Mutations in a minibinder against an HDIG-domain protein

The binder covers a largely helical surface of a putative nucleotidyltransferase with an HDIG domain, from Burkholderiaceae. Its second and third helices lie across nonpolar patches edged with charge, while its fourth, beyond an acidic loop, reaches a more polar site. All structures and binding effects described here are computed, not measured.

Target sequence: MTPKKMLSLASRLFGQAQPAHSADRALLDSLLALAWVVEARDPYTGGHLWRVSRYAGLLARRMGLSDRDAANVSVGGFLHDLGKIAIPDSVLLKTERLTDAEYAVIKTHPEVGKRLLAKHPFGERIADAVYAHHERPDGKGYPLGIAGDEITPMAAIIGICDAFDAMTSTRPYRKAMPIDDAFAVVRDNLGTQFNCEYGEMFLELGGSVNLYHIAGHSDEGIPLQHCQTCGPTVVVRSDTLEDAEVYCPACTAGYRFKGVLSAMLPTGNKASAADLAPSPDLALIARVTGQLHSLP

Starting binder: MSDRDDRLSAEFQREYRRFLEQLYALVDRLFASPDPDEHREIFQQILELVDDFFSSYDGDFDDDDDDDDDDDDDDLEDALRRF

Computed backbone of the complex, before any changes:
């Protein structure tokens, strides 16, 4: 990405007008905007941060956590991959299998993310989500290799939700797994990869209509739209007008949006760089940050 | 632990460490600032830093690092590694 393309991205992320905010709100919006940069770099991760945030919040509430603690877990789910801002595109966007050296680079993101939070006033509240979401009850995780109850509830919750989203999302190197098959993987890995108690509670949510309304969606009531070639890769927003032209971020093919319940119609056009340039969903970010503002 | 994981070029490791220090300094300044215009300027500097580092660094990973790549290469396992 050239320097001018990066500057255009920054203008879109921060150039959109907003009402005046408190200093705490502005700092939190800046933090979520950094996380949005990571999602915006990868054409197959549309809605990932929102889905993990939503799954994590539902699981936290199912476990009986307070509204305050569930909000922290939900925001932590949105921010868990913050440290990937420092991963090179040659690794982050690779479509082939990662080598061990490339995977070692990926494994730095929890430590990078923790350091990025160090001076943020809300950083400590969500730090475990960023630092420890790859720790495993069996001690085979990273970055610390801690085990069992050394892993905080926040980190354990996000580890389950992140893995579930990875399994149920389309990637260039594999199709999304059916939800029931992803639940079977969670079930088969209780006590090893996933916290047993929290994983069982996540499986109980699996009979819930709520997970089917999150999986494959980029916002409440908004499913990912289908590219005829790449599958469910196209993000639309609540303010996307019917008949607007939208583009697959993976293959650049153009489509006419016909409403969230209708198949899109191919236009025969291809996206320009400007058509694919990320634009933050400020309404979604405001809903995520608003959860924390309702707390002391 | 494989010695091959230690074979990322020493030059890359030094440049990456310098890049991280610069990134952390800018993000620390971003969060110390109460001013929305300063937020925009610092955020632009962060994006330029990230773009400059990755556009100047192309293919510097040691290609021999994956000689001990294991036989259980599963597309699902690889997908889970990326998250």
């Amino acid at each position: 990405m050239t320097p001018k393309k990066m500057l255009s991205l920054a203008s879109r992320l921060f150039g959109q007008a907003q009402p005046a905010h408190s200093a705490d709100r502005a700092l939190l919006d800046s933090l979520l905007a950094l996380a949005w940069v990571v999602e915006a770099r990868d054409p197959y991760t549309g809605g990932h941060l929102w889905r993990v945030s939503r799954y994590a919040g539902l699981l936290a509430r199912r476990m009986g956590l307070s509204d305050r603690d569930a909000a922290n877990v939900s925001v932590g789910g949105f921010l868990h991959d913050l440290g990937k801002i420092a991963i090179p595109d040659s690794v982050l966007l690779k479509t082939e299998r990662l080598t061990d050296a490339e995977y070692a680079v990926i494994k730095t993101h929890p430590e990078v993310g923790k350091r990025l939070l160090a001076k943020h006033p809300f950083g400590e509240r969500i730090a475990d989500a960023v630092y420890a979401h790859h720790e495993r009850p069996d001690g085979k995780g990273y970055p610390l290799g801690i085990a069992g109850d050394e892993i905080t509830p926040m980190a354990a919750i996000i580890g389950i939700c992140d893995a579930f989203d990875a399994m149920t999302s389309t990637r260039p190197y594999r199709k999304a797994m059916p939800i029931d098959d992803a639940f079977a993987v969670v079930r088969d890995n209780l006590g090893t990869q996933f916290n047993c108690e929290y994983g069982e509670m996540f499986l109980e949510l699996g009979g819930s209509v709520n997970l089917y309304h999150i999986a494959g969606h980029s916002d409440e009531g908004i499913p990912l739209q289908h590219c005829q070639t790449c599958g469910p890769t196209v993000v639309v927003r609540s303010d996307t007008l019917e008949d607007a032209e939208v583009y697959c971020p993976a293959c650049t093919a153009g489509y006419r949006f016909k409403g969230v319940l209708s198949a899109m119609l191919p236009t025969g056009n291809k996206a320009s760089a400007a058509d694919l340039a990320p634009s933050p969903d400020l309404a979604l970010i405001a809903r995520v940050t608003g959860q924390l503002h309702s707390l002391p | 632990m494989s010695d091959r994981d230690d074979r990322l070029s020493a030059e890359f490791q030094r440049e990456y460490r310098r890049f991280l220090e610069q990134l952390y300094a800018l993000v620390d300044r971003l969060f110390a600032s109460p001013d929305p215009d300063e937020h925009r300027e610092i955020f632009q500097q962060i994006l330029e830093l990230v773009d400059d580092f990755f556009s100047s660094y192309d293919g510097d990973f040691d290609d021999d690092d994956d000689d001990d790549d294991d036989d259980d290469d599963d597309d699902l396992e690889d997908a889970l590694r990326r998250f």

Each round applies several mutations together to the current lead, initially the starting binder, so explanations involving any single mutation are inferences.

(1) With methionine in place of Tyr16, glutamate of Phe31, tyrosine of Phe43 and serine of Asp51, predicted binding is much weaker. No reliable complex emerges. In the lead, binder Phe31 rests against target Leu31, Lys119 and His120, and Phe43 against target Phe14, Ala33, Leu34 and Val37. Adding charge or a hydroxyl to such packing may be costly.

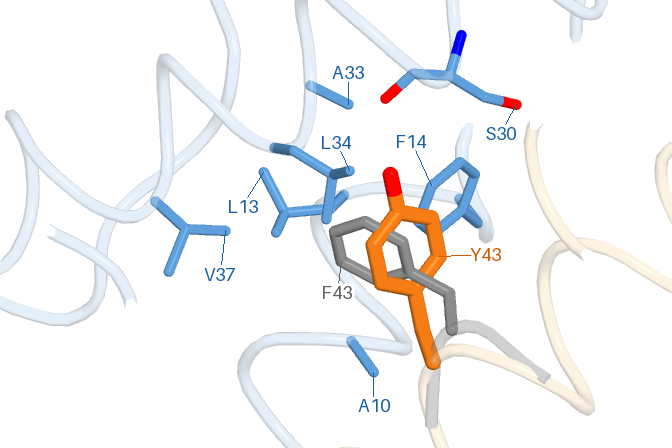
Tyrosine (orange) in place of Phe43 (gray), overlaid on the earlier pose near target Phe14, Leu34 and Val37 (blue). Throughout, dashed lines are the polar contacts of just the one model drawn; the discussion ignores those that don't recur across predictions.

(2) Introduce methionine in place of Leu20, lysine of Val27, glutamate of Leu47 and histidine of Asp78, and modelled binding declines steeply. The placement becomes uncertain. Binder Val27 originally meets target Leu34 and Leu116, and Leu47 meets target Met6 and Val37, all poor neighbors for a charge. Binder Asp78's hydrogen bond to the backbone of target Leu98 is also at stake.

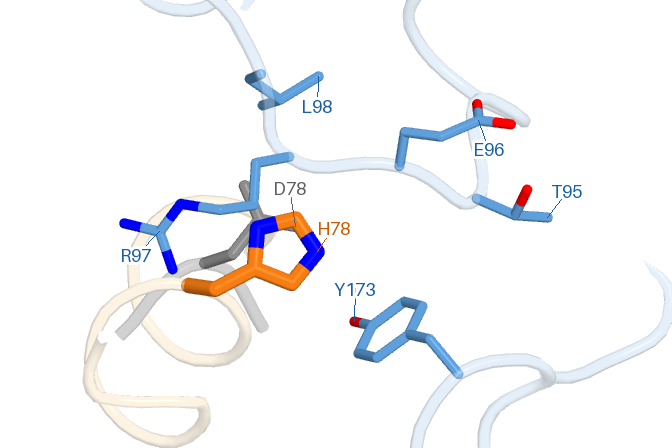
Histidine in place of Asp78, near target Arg97 and Leu98.

(3) For glutamine in place of Tyr24, tyrosine of Phe43, arginine of Asp69 and methionine of Phe83, the predicted consequence is a large loss. Gln24 only grazes target Arg115 and Leu116, which the tyrosine covered, and binder Asp28 loses its salt bridge to Arg115. Tyr43 retains only target Ala33. Met83 keeps a backbone hydrogen bond to target His134 but trades His48 and Arg171 for other neighbors.

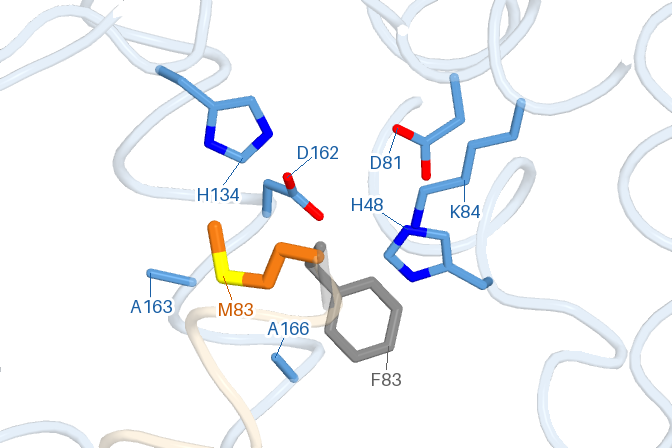
Methionine in place of Phe83, near target His48, His134 and Ala166.

(4) Serine in place of Leu23, isoleucine of Leu30, alanine of Arg40 and alanine of Leu76 would, on this prediction, greatly weaken binding. No dependable pose is found. Shortening probably sacrifices the packing of binder Leu23 on target Leu116 and of Leu76 on target Met167 and Met177, plus Arg40's hydrogen bond to the backbone of target Phe14.

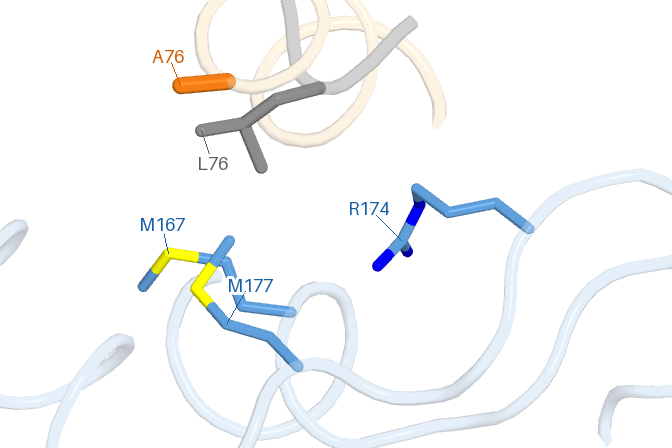
Alanine in place of Leu76, near target Met167 and Met177.

(5) Put asparagine in place of Asp28, valine of Phe31, glutamine of His39 and glutamine of Glu48, and expected binding falls sharply. The new contacts cannot be trusted. Neutral Asn28 cannot reproduce the salt bridge to target Arg115, however, and valine offers less reach than the ring lying against target Lys119 and His120.

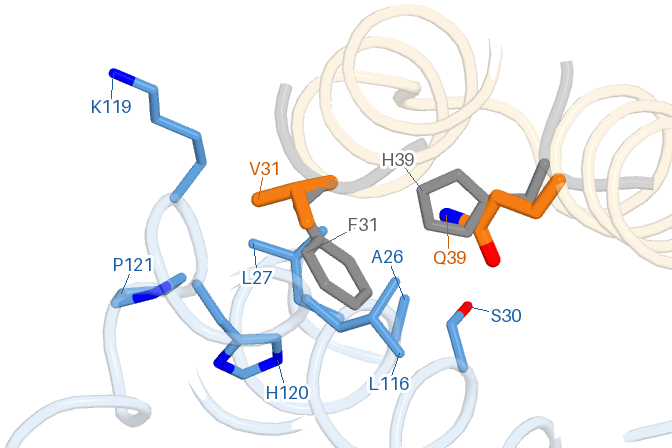
Valine in place of Phe31 and glutamine of His39, overlaid on the earlier pose near target Ser30, Lys119 and His120.

(6) Phenylalanine in place of Leu23, alanine of Val27, leucine of Phe31 and leucine of Ile46 bring a large computed loss. The binder finds no convincing position. Since binder Leu23 and Val27 both touch target Leu116 in the lead, and every replacement is nonpolar, shape seems to matter here alongside hydrophobicity.

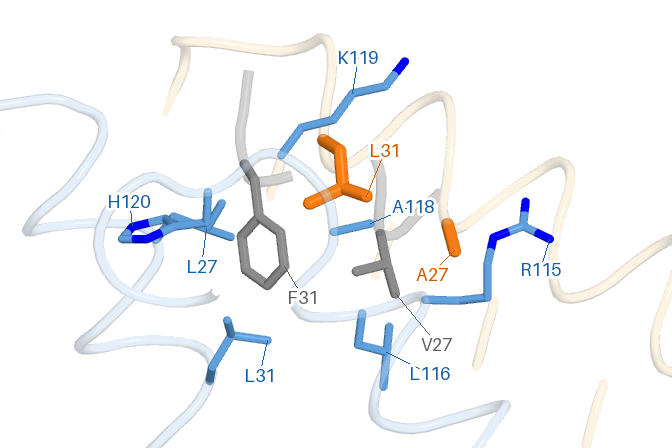
Leucine in place of Phe31 and alanine of Val27, near target Leu31, Leu116 and His120.

(7) With glutamine in place of Leu20, phenylalanine of Val50, valine of Asp51 and leucine of Asp69, binding is predicted to be far weaker. The complex is unresolved, and the old contacts explain little. Binder Leu20 and Val50 only brush the target, Asp51 touches target Thr2, and Asp69 has no steady partner. Phenylalanine might crowd target Ile85.

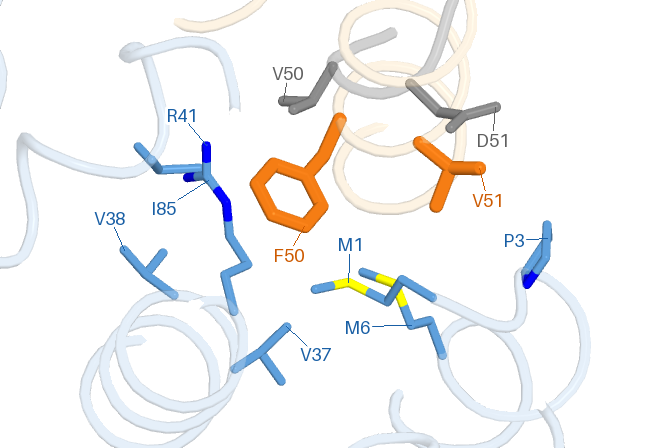
Phenylalanine in place of Val50 and valine of Asp51, near target Met6, Arg41 and Ile85.

(8) Introduce arginine in place of Asp6, tyrosine of Phe31, glutamine of Phe54 and asparagine of Asp78, and modelled binding improves. Tyr31 preserves the ring's packing and adds a hydrogen bond to the backbone of target Leu116. Gln54 exchanges packing on target Ala86, Ile87 and Pro88 for hydrogen bonds to Arg41 and the Ile85 backbone. These bonds, with a new salt bridge from binder Asp28 to target Lys119, plausibly outweigh Asn78's lost bond to target Leu98. Arg6 makes no steady contact. All four mutations pass into the new lead.

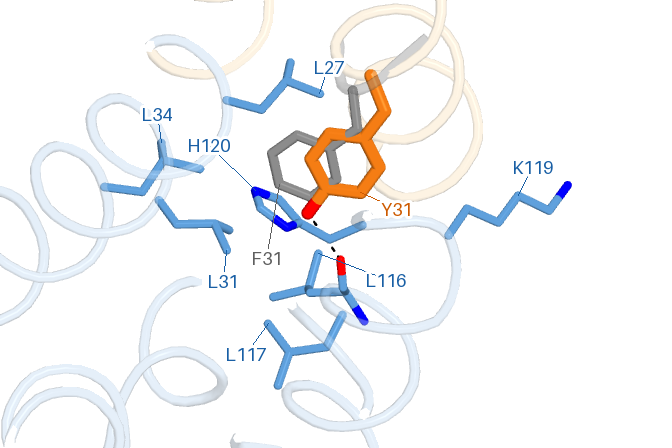
Tyrosine in place of Phe31, near target Leu31, Leu116, Lys119 and His120.

(9) For glutamine in place of Phe12, threonine of Asp28, glutamate of Asp58 and leucine of Ala79, the calculation gives a heavy loss in binding. Gln12 abandons target Pro88 and Val105, while Thr28 forfeits the salt bridges to target Arg115 and Lys119. Leu79 gains packing on target Met167 and Arg174, apparently too little to compensate.

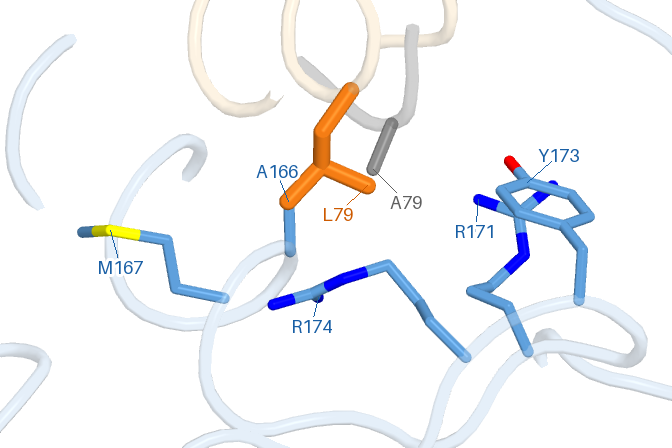
Leucine in place of Ala79, near target Met167 and Arg174.

(10) Leucine in place of Phe12, isoleucine of Phe19, arginine of Phe43 and glutamine of Arg82 would weaken binding, on this prediction. The pose shifts, and the smaller side chains cover less. Leu12 loses target Pro88, Ile19 scarcely reaches target Ala86, and Gln82 gives up target Leu98 and a hydrogen bond to the Glu96 backbone. Arg43 does gain a bond to target Ser30, but binder Gln54 loses its bonds to target Arg41 and Ile85.

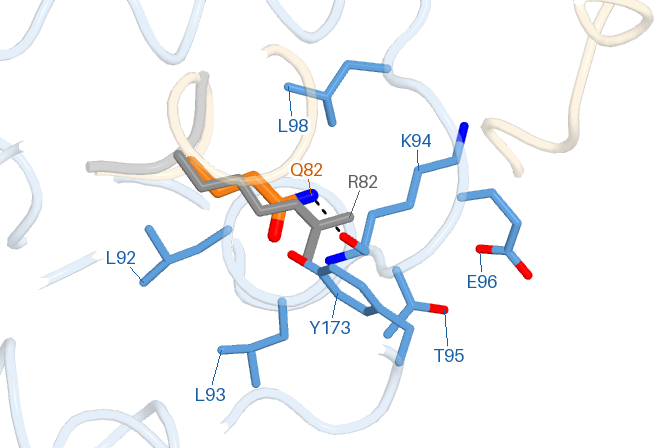
Glutamine in place of Arg82, near target Lys94, Glu96 and Leu98.

(11) Put arginine in place of Phe12, aspartate of Tyr31, tryptophan of Phe53 and aspartate of Glu77, and expected binding drops steeply. Arg12 leaves the nonpolar patch at target Pro88 and Val105. Asp31 still touches target Lys119 and His120, but loses Leu31 and Leu116, including the hydrogen bond. These losses seem to outweigh Trp53's new bond to the backbone of target Ala86.

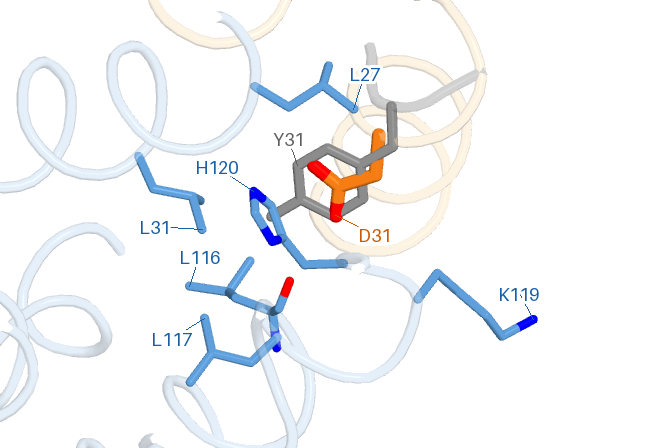
Aspartate in place of Tyr31, near target Leu116, Lys119 and His120.

(12) Methionine in place of Val50, serine of Tyr57, valine of Asp62 and glutamine of Asn78 make little difference to computed binding. Met50 adds target Leu34 to its Ile85 contact, Gln78 restores the bond to the backbone of target Leu98, and Val62 removes a like charge near target Glu102. Ser57's loosened hold on target Pro88 and binder Gln54's lost bond to target Ile85 may cancel these gains. The current lead stays.

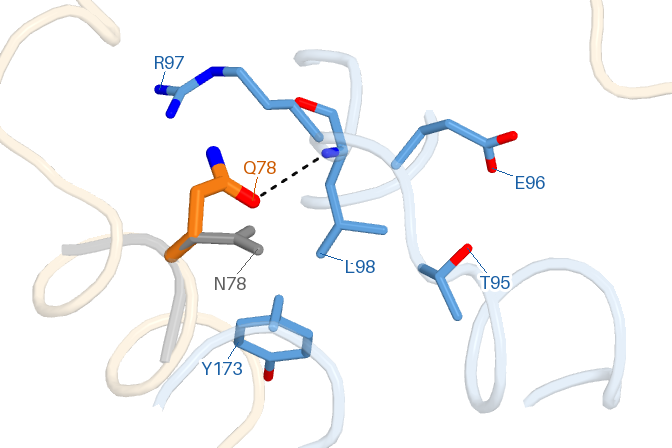
Glutamine in place of Asn78, near target Arg97 and Leu98.

(13) With tryptophan in place of Val50, tyrosine of Gln54, histidine of Arg82 and tyrosine of Phe83, predicted binding is much weaker. No credible pose remains. Large rings may crowd target Ile85 and disrupt binder Gln54's hydrogen bonds. Histidine may also lack the reach with which binder Arg82 bonds to the backbone of target Lys94 and Glu96.

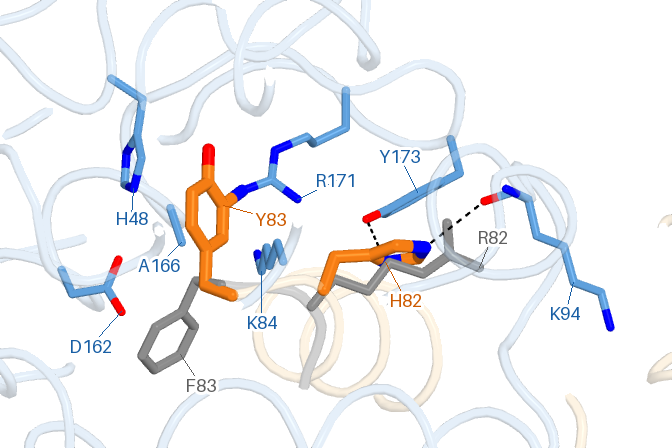
Tyrosine in place of Phe83 and histidine of Arg82, near target His48, Lys94 and Ala166.

(14) Introduce histidine in place of Tyr31, methionine of Ile46, aspartate of Val50 and glutamate of Asp62, and modelled binding hardly changes. His31 packs less widely but keeps the hydrogen bond to target Leu116. In a shifted pose, Met46 takes over target Ile85, while Asp50 bonds to the backbone of target Asp89 despite their like charges. The rearrangement may absorb the mutations, and the current lead is retained.

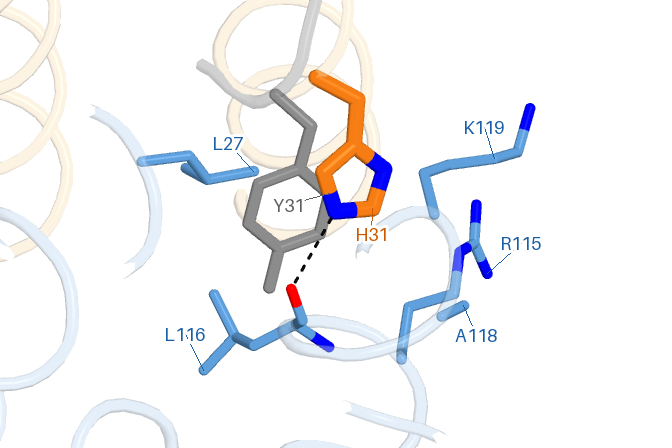
Histidine in place of Tyr31, with the old binder overlaid on the new pose, near target Leu116 and Lys119.

(15) For phenylalanine in place of Leu8, valine of Gln44, glutamine of Asp51 and serine of Asp70, the predicted consequence is a gain in binding. None of the replaced residues makes steady target contact in the current lead. Now Phe8 lies against target Ala104 and Val105, Val44 meets target Met6 and Leu7, and Gln51 touches Met6 and hydrogen-bonds to the backbone of target Met1. Ser70 remains unengaged. Covering more nonpolar surface probably helps, and all four mutations are kept.

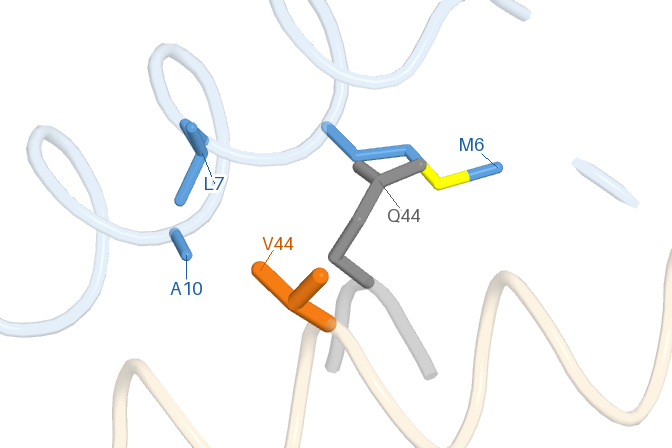
Valine in place of Gln44, near target Met6 and Leu7.

The best design combines the mutations of rounds 8 and 15. Its interface is confidently modelled, and it is predicted to bind far better than the start.

Final binder: MSDRDRRFSAEFQREYRRFLEQLYALVDRLYASPDPDEHREIFVQILELVQDFQSSYDGDFDDDDDDDDSDDDDDLENALRRF

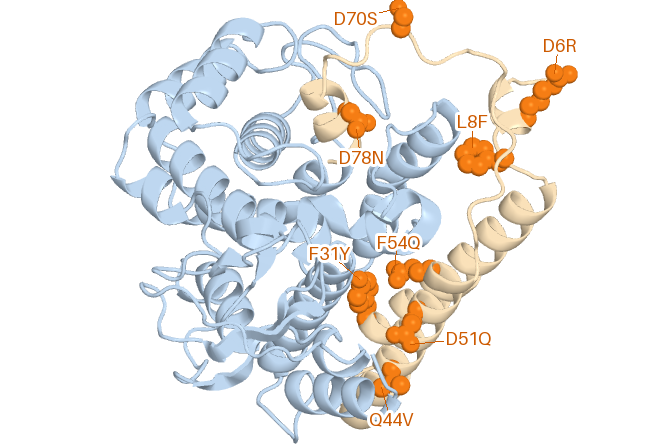
The final complex, with the target pale blue, the binder pale orange and side chains that differ from the start as orange spheres.

The predictions favor a nonpolar core, with binder Leu23, Tyr24 and Val27 on target Leu116, and Phe43, Val44 and Leu47 along the patch formed by target Met6, Phe14 and Leu34. Binder positions 8 and 12 suit aromatic rings beside target Val105, and position 31 suits a ring that can hydrogen-bond to the backbone of target Leu116. At the edges, they favor an acid at binder position 28, facing target Arg115 and Lys119, and glutamines at 51 and 54, bonding to target Met1, Arg41 and Ile85. At the binder's tip, they favor keeping Arg82 against the target backbone at Lys94 and Glu96, and Phe83 beside target His48 and Ala166.

They disfavor charged or shortened side chains in the core, loss of the ring at binder position 12, 31 or 43, tyrosine at 43 and large aromatics at 50. Because the mutations come in groups, each preference remains provisional.